# Editing a nanobody against acylphosphatase

Target, acylphosphatase: MIGSHISIYGEVQGSGFRSWAKEESLKLNLSGWARKASDGSIEIFVQGEQESVNSFISLCWDGPSFAHVDDVLAQDGQHDEGLVGFEIY

Starting nanobody, numbered sequentially along the chain: QVQLVESGGGSVQAGGSLRLSCAASGSTSSINAMAWFRQAPGKGREGVAVIQVNGAKYDAVKGRFTISQDNAKNTLYLQMNSLKPEDTAMYYCAATEFVPIPGYPGVYRVKAYWGQGTQVTVSS

In silico complex, binder last:
């Protein structure tokens, strides 16, 4: 079990990115959260099996159809056993 | 630098099958995942399938499309069965690597490489 903090830059706020992230996380059996950041990015935390987390990160380059992604950063994070499901903030 | 070249696209009747190939060359040892994406006319690009370097797979078009790679992991395949007109799109091979950022342990830029695409057209 691993966690990752992901920052998505581009024309990504208002695109349905957080809802997309929730749907993809459920398909990959991940838990986490997503939020809009004040710098215009989308911040996502996901946790679960390493292969599923890595697949989620790779899919972030596409996102929902209305998003235009310019850059993706990922940072290692700790698994939070108190976090179940996927929250949109 | 990684170069990706797709092949195997073409026209096929609904219900038919195609197998797409993607040849990877260059600095491939740092790739953590390879994937197929597609883009239909007037739509955004969407993920179709992902395979991790260790063989783990994610498949968004379950039951009809199968992603695979050869033992050398330099060639990626997409087996497309039971094709439908809505599968008509340009199909792109992609690869990602996690590039460490100097001075920031545990932080990575996720770099993507894209092929030029191969057209798949499914007629009814």
């Amino acid at each position: 079990m691993i966690g990752s903090h992901i920052s998505i830059y581009g024309e990504v706020q208002g695109s349905g990115f957080r809802s997309w992230a929730k749907e993809e996380s459920l398909k990959l059996n991940l838990s986490g959260w997503a939020r809009k950041a004040s710098d215009g990015s989308i911040e996502i935390f996901v946790q679960g099996e390493q292969e599923s987390v890595n697949s989620f990160i790779s899919l972030c380059w596409d996102g929902p159809s209305f998003a235009h992604v310019d850059d993706v950063l990922a940072q290692d994070g700790q698994h939070d056993e108190g976090l179940v499901g996927f929250e949109i903030y | 630098q990684v170069q990706l070249v797709e092949s195997g696209g073409g026209s096929v009747q609904a219900g038919g099958s195609l197998r797409l190939s993607c040849a990877a060359s260059g600095s491939t040892s740092s790739i953590n995942a390879m994937a197929w994406f597609r883009q239909a006319p007037g739509k955004g690009r969407e993920g179709v399938a992902v395979i991790q370097v260790n063989g783990a797979k994610y498949d968004a078009v379950k039951g009809r499309f199968t992603i695979s790679q050869d033992n050398a992991k330099n060639t990626l395949y997409l087996q497309m069965n039971s094709l439908k007109p809505e599968d008509t799109a340009m199909y792109y091979c992609a690869a990602t690597e996690f590039v460490p950022i100097p001075g920031y342990p545990g932080v990575y830029r996720v770099k993507a490489y894209w092929g030029q695409g191969t057209q798949v057209t499914v007629s009814s």

All structures and outcomes here are computed predictions, and none has been measured.

## T96R/F98Y/V110R

Problem: In predicted binding, is T96R/F98Y/V110R an improvement or a regression over the starting parent sequence?

Solution: A large regression, so the parent stays. In the parent's CDR3, Thr96 hydrogen-bonds to target Ser58, Phe98 rests against target Asn54 and Ile57, and Val110 nestles against target Ile57 and Val72. The variant cannot be placed reliably. A long, charged arginine probably suits Val110's hydrophobic site poorly, though no edit is isolated.

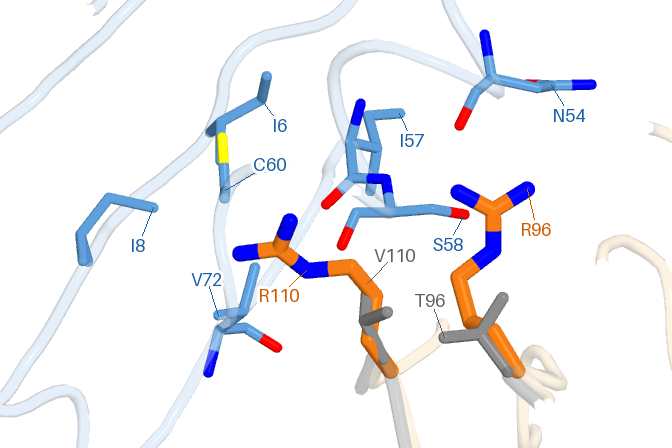
V110R and T96R overlaid on the parent's pose near target Ile57, Ser58 and Val72, with old side chains gray, new ones orange and target residues blue. Each close-up shows one of several predicted models, with close polar atoms joined by dashes; some don't hold up in repeat predictions, and the text doesn't count them.

## R109Y

Problem: The R109Y variant and the parent sequence are predicted to bind about equally. True or false?

Solution: True, and the parent is kept. CDR3 Arg109 forms a salt bridge with target Asp71 and leans on target Leu73. Tyrosine instead lies against Asp71 and hydrogen-bonds to it, suggesting that a neutral donor can stand in for the charge.

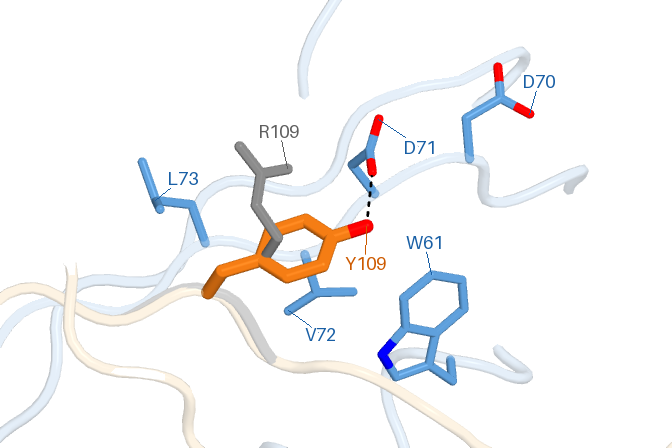
R109Y beside target Asp71 and Leu73.

## V50I/F98D/R109L

Problem: How does V50I/F98D/R109L affect the modelled bound state?

Solution: It is greatly destabilised, and the edits are dropped. In the parent, CDR2 Val50 grazes target Ser55, Phe98 meets target Ile57, and Arg109 pairs with target Asp71. The variant's placement is uncertain. Plausibly, aspartate brings charge to a hydrophobic contact while leucine leaves Asp71 without its polar partner.

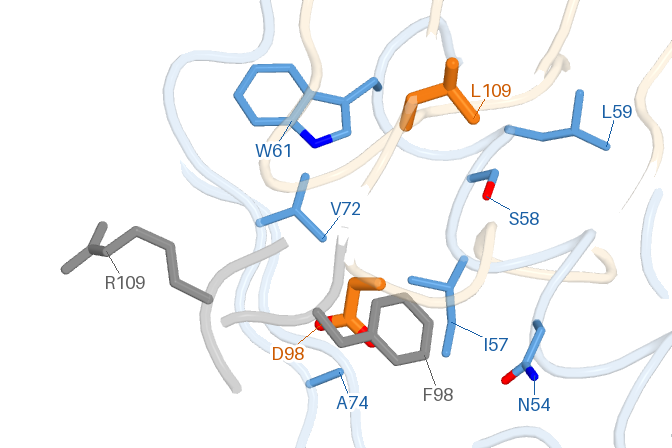
F98D and R109L overlaid on the parent's pose, with target Asn54, Ile57, Trp61 and Val72.

## Y108R/V110G

Problem: Is Y108R/V110G a predicted binding upgrade over the parent sequence?

Solution: No, it is a steep downgrade, and the parent stands. Binder Tyr108 and Val110 pair backbone to backbone with Ala74 and Val72 of a target strand. No dependable arrangement emerges for the variant. Glycine removes valine's hydrophobic side chain and adds flexibility, which may loosen that pairing, and the arginine may also contribute.

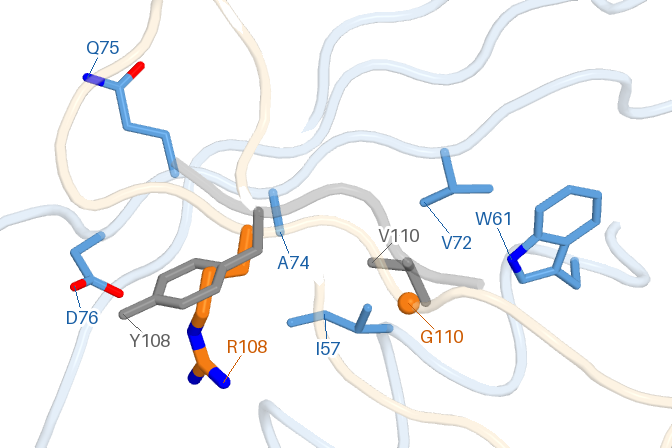
V110G and Y108R overlaid on the parent's pose near target Ile57, Val72 and Ala74.

## A56Q/T96K

Problem: In short, what is the expected effect of A56Q/T96K on binding?

Solution: It is expected to diminish binding greatly and is discarded. CDR2 Ala56 sits against target Glu51, and binder Thr96 against target Ser58. Both replacements are longer and might crowd this target helix, but the variant's position is too uncertain to tell.

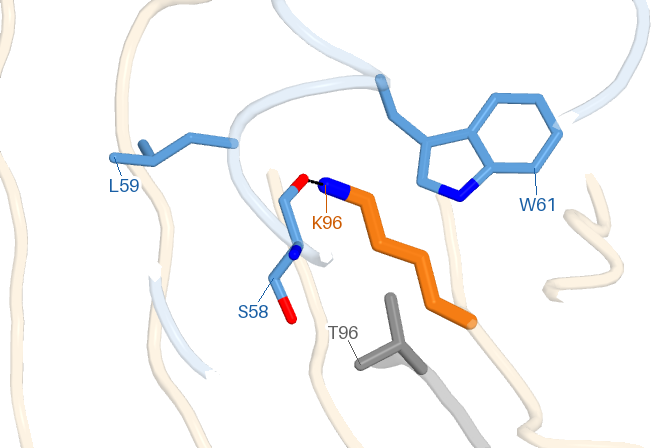
T96K near target Ser58, Leu59 and Trp61.

## N32R/T96I

Problem: For predicted binding, is N32R/T96I an improvement or a regression?

Solution: An improvement, and it becomes the parent sequence. Binder Ile96 gives up threonine's hydrogen bond but stays against target Ser58. In CDR1, Asn32 skims that serine, whereas Arg32 skims target Asn54, which binder Phe98 no longer contacts. Isoleucine's branched, more hydrophobic surface may help, but neither edit can be credited alone.

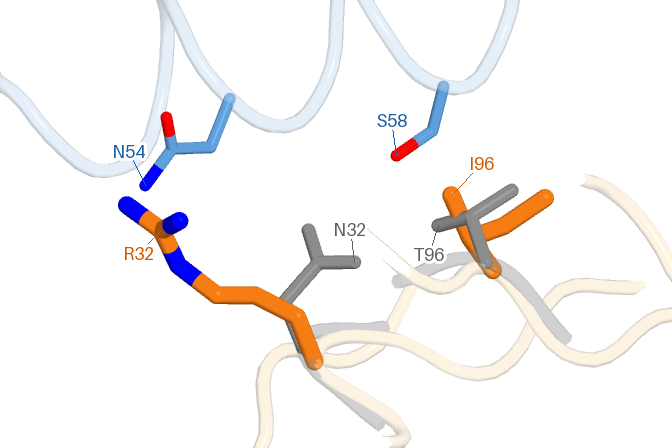
T96I and N32R with target Asn54 and Ser58.

## Q52N/Y58F/V107T

Problem: True or false: Q52N/Y58F/V107T and the parent sequence have about equal predicted affinity.

Solution: True, so the parent remains. In CDR2, Asn52 trades glutamine's hydrogen bond to target Ser55 for one to the backbone of target Glu51. Binder Phe58, lacking tyrosine's hydroxyl, loses the bond to target Glu24; it also leaves target Ser55 and Leu59 but keeps Leu28. CDR3 Thr107 meets target Gln75 as valine does. Gains and losses may cancel.

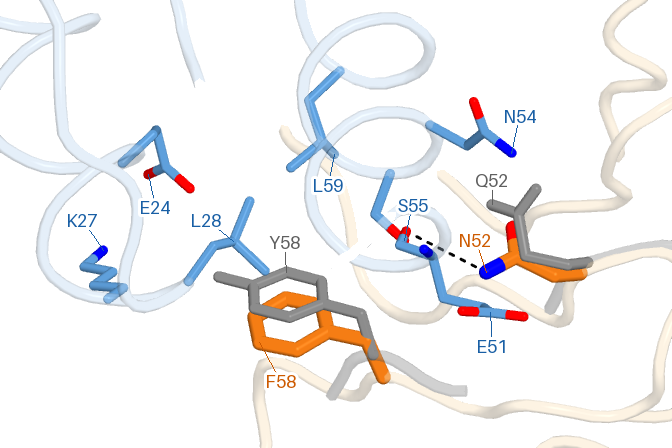
Y58F and Q52N among target Glu24, Leu28, Glu51 and Ser55.

## R32W/N54Y/A56V

Problem: What does R32W/N54Y/A56V do to the computed bound state?

Solution: It is destabilised, and the parent is retained. CDR2 Asn54 hydrogen-bonds to target Glu51, whereas tyrosine finds no lasting partner. Binder Val56 still meets Glu51, and Trp32 only brushes the target. The lost bond may explain the decline, although binder Gln52 gains one to Glu51's backbone.

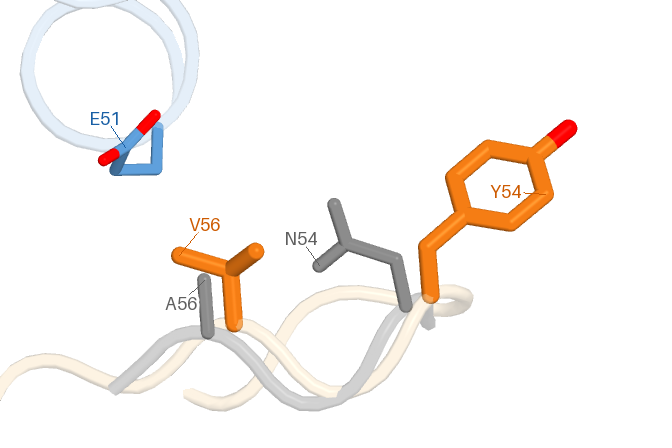
A56V and N54Y beside target Glu51.

## G106Q/Y108D/R109Q

Problem: Does G106Q/Y108D/R109Q upgrade predicted binding?

Solution: No, it is a major downgrade and is set aside. In the parent's CDR3, Gly106 and Tyr108 make backbone hydrogen bonds with target Asp76 and Ala74, while Arg109 pairs with target Asp71. The variant has no trustworthy placement. Adding negative charge and removing positive charge beside this acidic strand may hurt, as may losing glycine's backbone freedom.

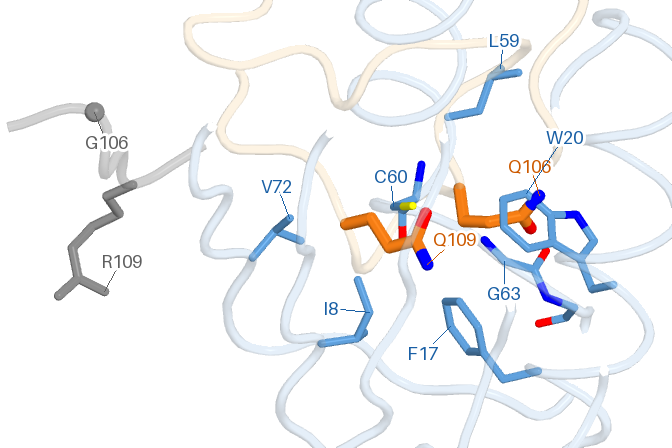
R109Q and G106Q overlaid on the parent's pose, with target residues including Trp20, Leu59 and Val72.

## I96L/Y108W

Problem: Briefly, how is I96L/Y108W expected to affect binding?

Solution: It is expected to diminish binding, so the parent stays. Binder Leu96 still meets target Ser58, and Trp108 keeps the backbone bond to target Ala74, so local contacts do not explain the result. Elsewhere, binder Val50, Asn54 and Tyr58 lose interactions with target Leu59, Glu51 and Glu24 respectively, while Gln52 gains a hydrogen bond to target Asn54. The nanobody may sit a little differently.

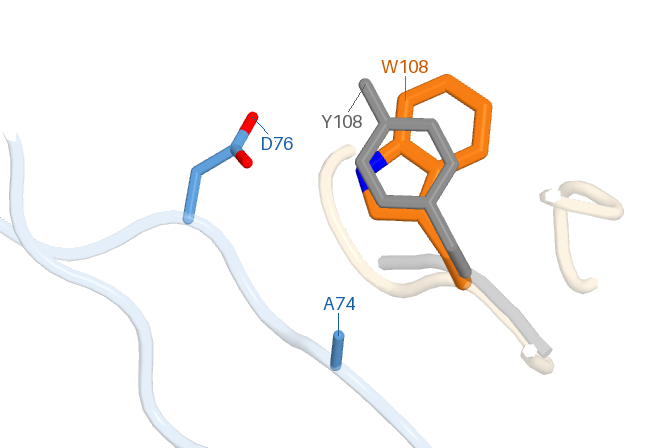
Y108W near target Ala74 and Asp76.

## V50I/A56E/I96P

Problem: Is V50I/A56E/I96P an improvement or a regression in modelled binding?

Solution: A regression, and it is not kept. In the parent, Val50 lies against target Ser55 and Leu59, Ala56 against target Glu51, and Ile96 against target Ser58. The new contacts cannot be assigned with confidence. Glutamate could repel Glu51, isoleucine could crowd the helix, and proline could distort the base of CDR3.

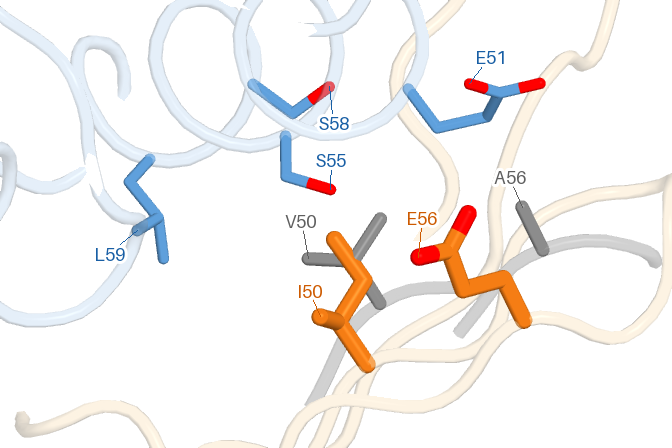
V50I and A56E with target Glu51, Ser55 and Leu59.

## Y58R/V107G/Y108V

Problem: Y58R/V107G/Y108V is predicted to bind about as well as the parent sequence. True or false?

Solution: False; it is predicted to bind far better and becomes the parent. Binder Arg58 replaces tyrosine's hydrogen bond to target Glu24 with a salt bridge, although it approaches positively charged target Lys27 and gives up the ring's packing. Binder Gly107 only grazes target Gln75, where valine makes firmer contact. Binder Val108 keeps the backbone bond to target Ala74 and now also nestles against it.

The framework shifts too: Phe37 reaches target Trp61, and Gly47's backbone bonds to target Asp62 as Arg45 loses its salt bridge there. The new charge pair and a closer strand fit may both contribute.

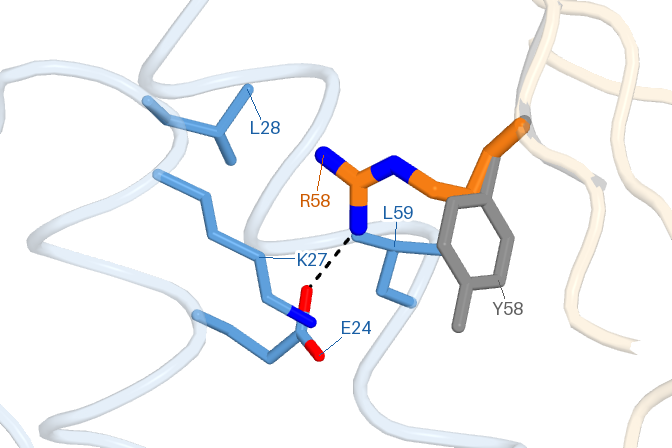
Y58R near target Glu24, Lys27, Leu28 and Leu59, with the old binder overlaid on the new pose.

## V110F

Problem: How would you characterise the impact of V110F on the predicted bound state?

Solution: It is strongly destabilised, so valine stays. Binder Val110 fits against target Ile57 and Val72 while its backbone bonds to target Trp61 and Val72. With phenylalanine, no reliable complex emerges. This lone edit suggests that hydrophobicity is not enough: the site probably lacks room for a ring.

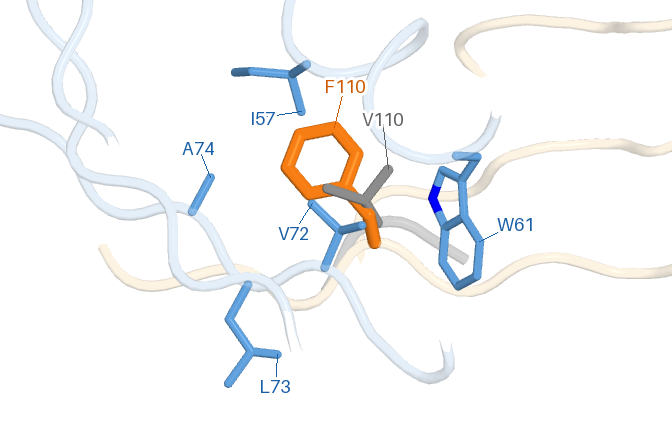
V110F among target Ile57, Trp61 and Val72.

## R58Y/G107S/V108Y

Problem: Is R58Y/G107S/V108Y an upgrade in computed binding?

Solution: No, it is a large downgrade, and the parent holds. Binder Tyr58 recovers contact with target Leu28 and Leu59 but exchanges the salt bridge to target Glu24 for a hydrogen bond. Binder Tyr108 retains only the backbone bond to target Ala74, and Ser107, like glycine, makes glancing contact. The framework contacts also revert, consistent with undoing the earlier gain.

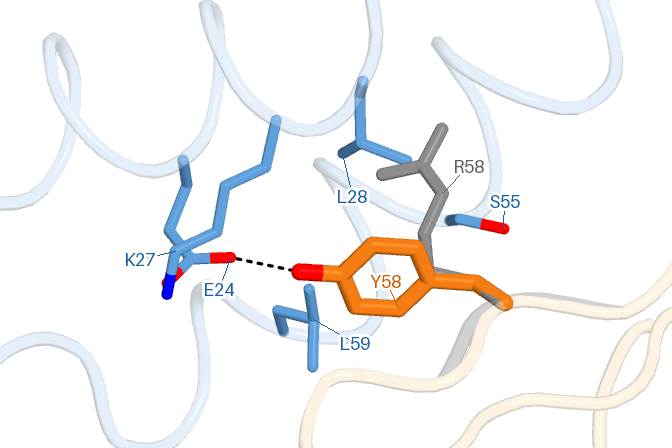
R58Y near target Glu24, Leu28 and Leu59, with the old binder superimposed on the new pose.

## V53S

Problem: What effect is V53S expected to have on binding?

Solution: Essentially none is expected, and the parent is unchanged. Neither valine nor serine at this CDR2 position makes sustained contact with the target, which probably explains why the added polarity matters little.

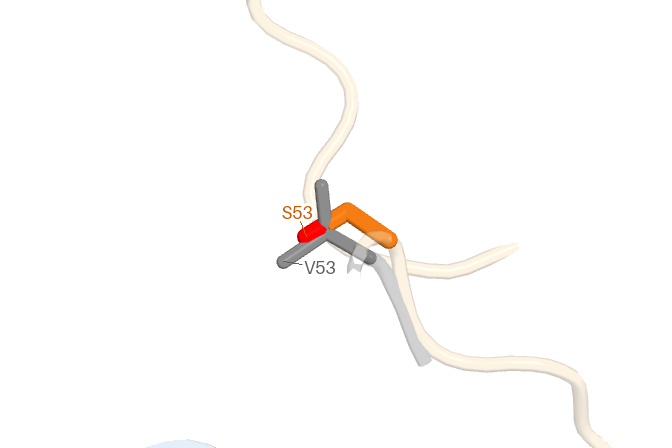
V53S, with no target residue close enough to draw.

## R58Y/Y104K/G107A

Problem: Does R58Y/Y104K/G107A mark an improvement or a regression in predicted binding?

Solution: A large regression, so the parent continues. Binder Tyr58 again offers target Glu24 a hydrogen bond in place of a salt bridge. In CDR3, Lys104 loses tyrosine's faint contact with target Gln75, and Ala107 stays marginal. Binder Phe37 and Ile96 also leave target Trp61. Val108 alone evidently cannot preserve the gain, but Arg58 and Gly107 again change together, so either or both may matter.

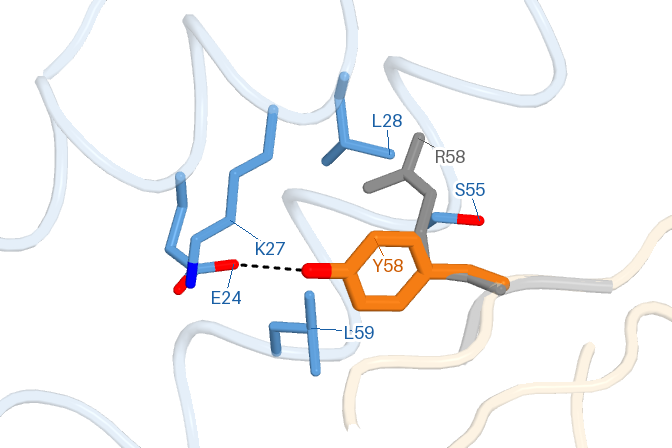
R58Y beside target Glu24, Lys27 and Leu28, with the old binder overlaid on the new pose.

## Q52L

Problem: True or false: Q52L and the parent sequence are expected to bind about equally.

Solution: False; the variant is predicted to bind better and becomes the parent. CDR2 Gln52 rests on target Ser55 and hydrogen-bonds to target Ser58. Leucine forgoes that bond, keeps Ser55 and reaches target Leu59, suggesting that hydrophobic contact is worth more here. Other contacts rearrange: binder Val50 meets target Asp62, and binder Val110 and Trp114 settle against target Trp61 as Phe37 leaves it. Binder Ile96 and Val110 part from target Ser58 and Ile57 respectively.

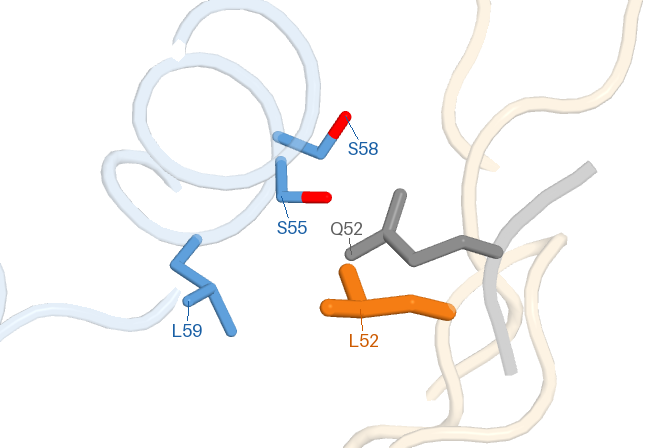
Q52L with target Ser55, Ser58 and Leu59.

## L52V

Problem: What is the impact of L52V on the modelled bound state?

Solution: It is greatly destabilised, so leucine stays. Binder Val52 still meets target Ser55 but no longer reaches Leu59. Binder Asn54 also loses its hydrogen bond to target Glu51, although Val110 regains target Ile57. Both side chains are hydrophobic, so leucine's length and shape probably make the difference.

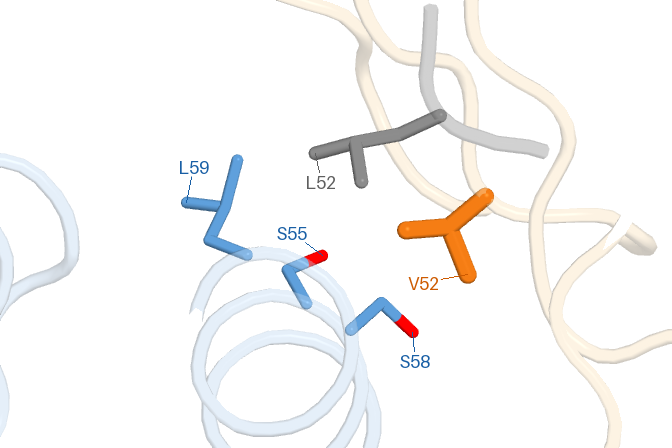
L52V with target Ser55, Ser58 and Leu59.

## What the target wants from a binder

The best design carries N32R/Q52L/Y58R/T96I/V107G/Y108V. It has a confidently modelled interface and is predicted to bind far better than the start.

Final sequence: QVQLVESGGGSVQAGGSLRLSCAASGSTSSIRAMAWFRQAPGKGREGVAVILVNGAKRDAVKGRFTISQDNAKNTLYLQMNSLKPEDTAMYYCAAIEFVPIPGYPGGVRVKAYWGQGTQVTVSS

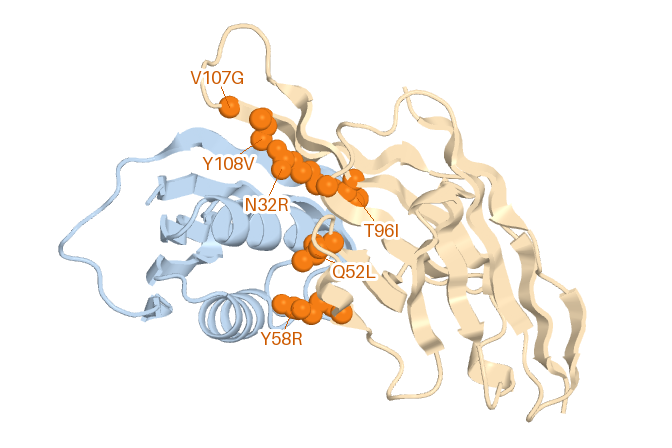
The whole final complex, with the target pale blue, the binder pale orange and side chains that differ from the start as orange spheres.

The predictions favor a CDR3 whose backbone pairs with the target strand, through binder Gly106, Val108 and Val110 opposite target Asp76, Ala74 and Val72. Binder position 110 suits a compact valine, and 109 accepts arginine or tyrosine as a partner for target Asp71. Hydrophobic binder residues cover the adjoining helix, with Phe98 on target Ile57 and with Ile96, Ala112 and Trp114 around target Trp61.

In CDR2, they favor Leu52 reaching target Leu59 and Asn54 bonding to target Glu51. Binder Arg58, paired with target Glu24, is favored together with Gly107 and Val108, though their separate shares are unresolved.

The clearest things to avoid in the binder are phenylalanine at 110 and the shorter valine at 52. Combined edits also argue, less directly, against positive charge or proline at 96, acidic residues at 56, 98 or 108, and glycine or arginine at 110.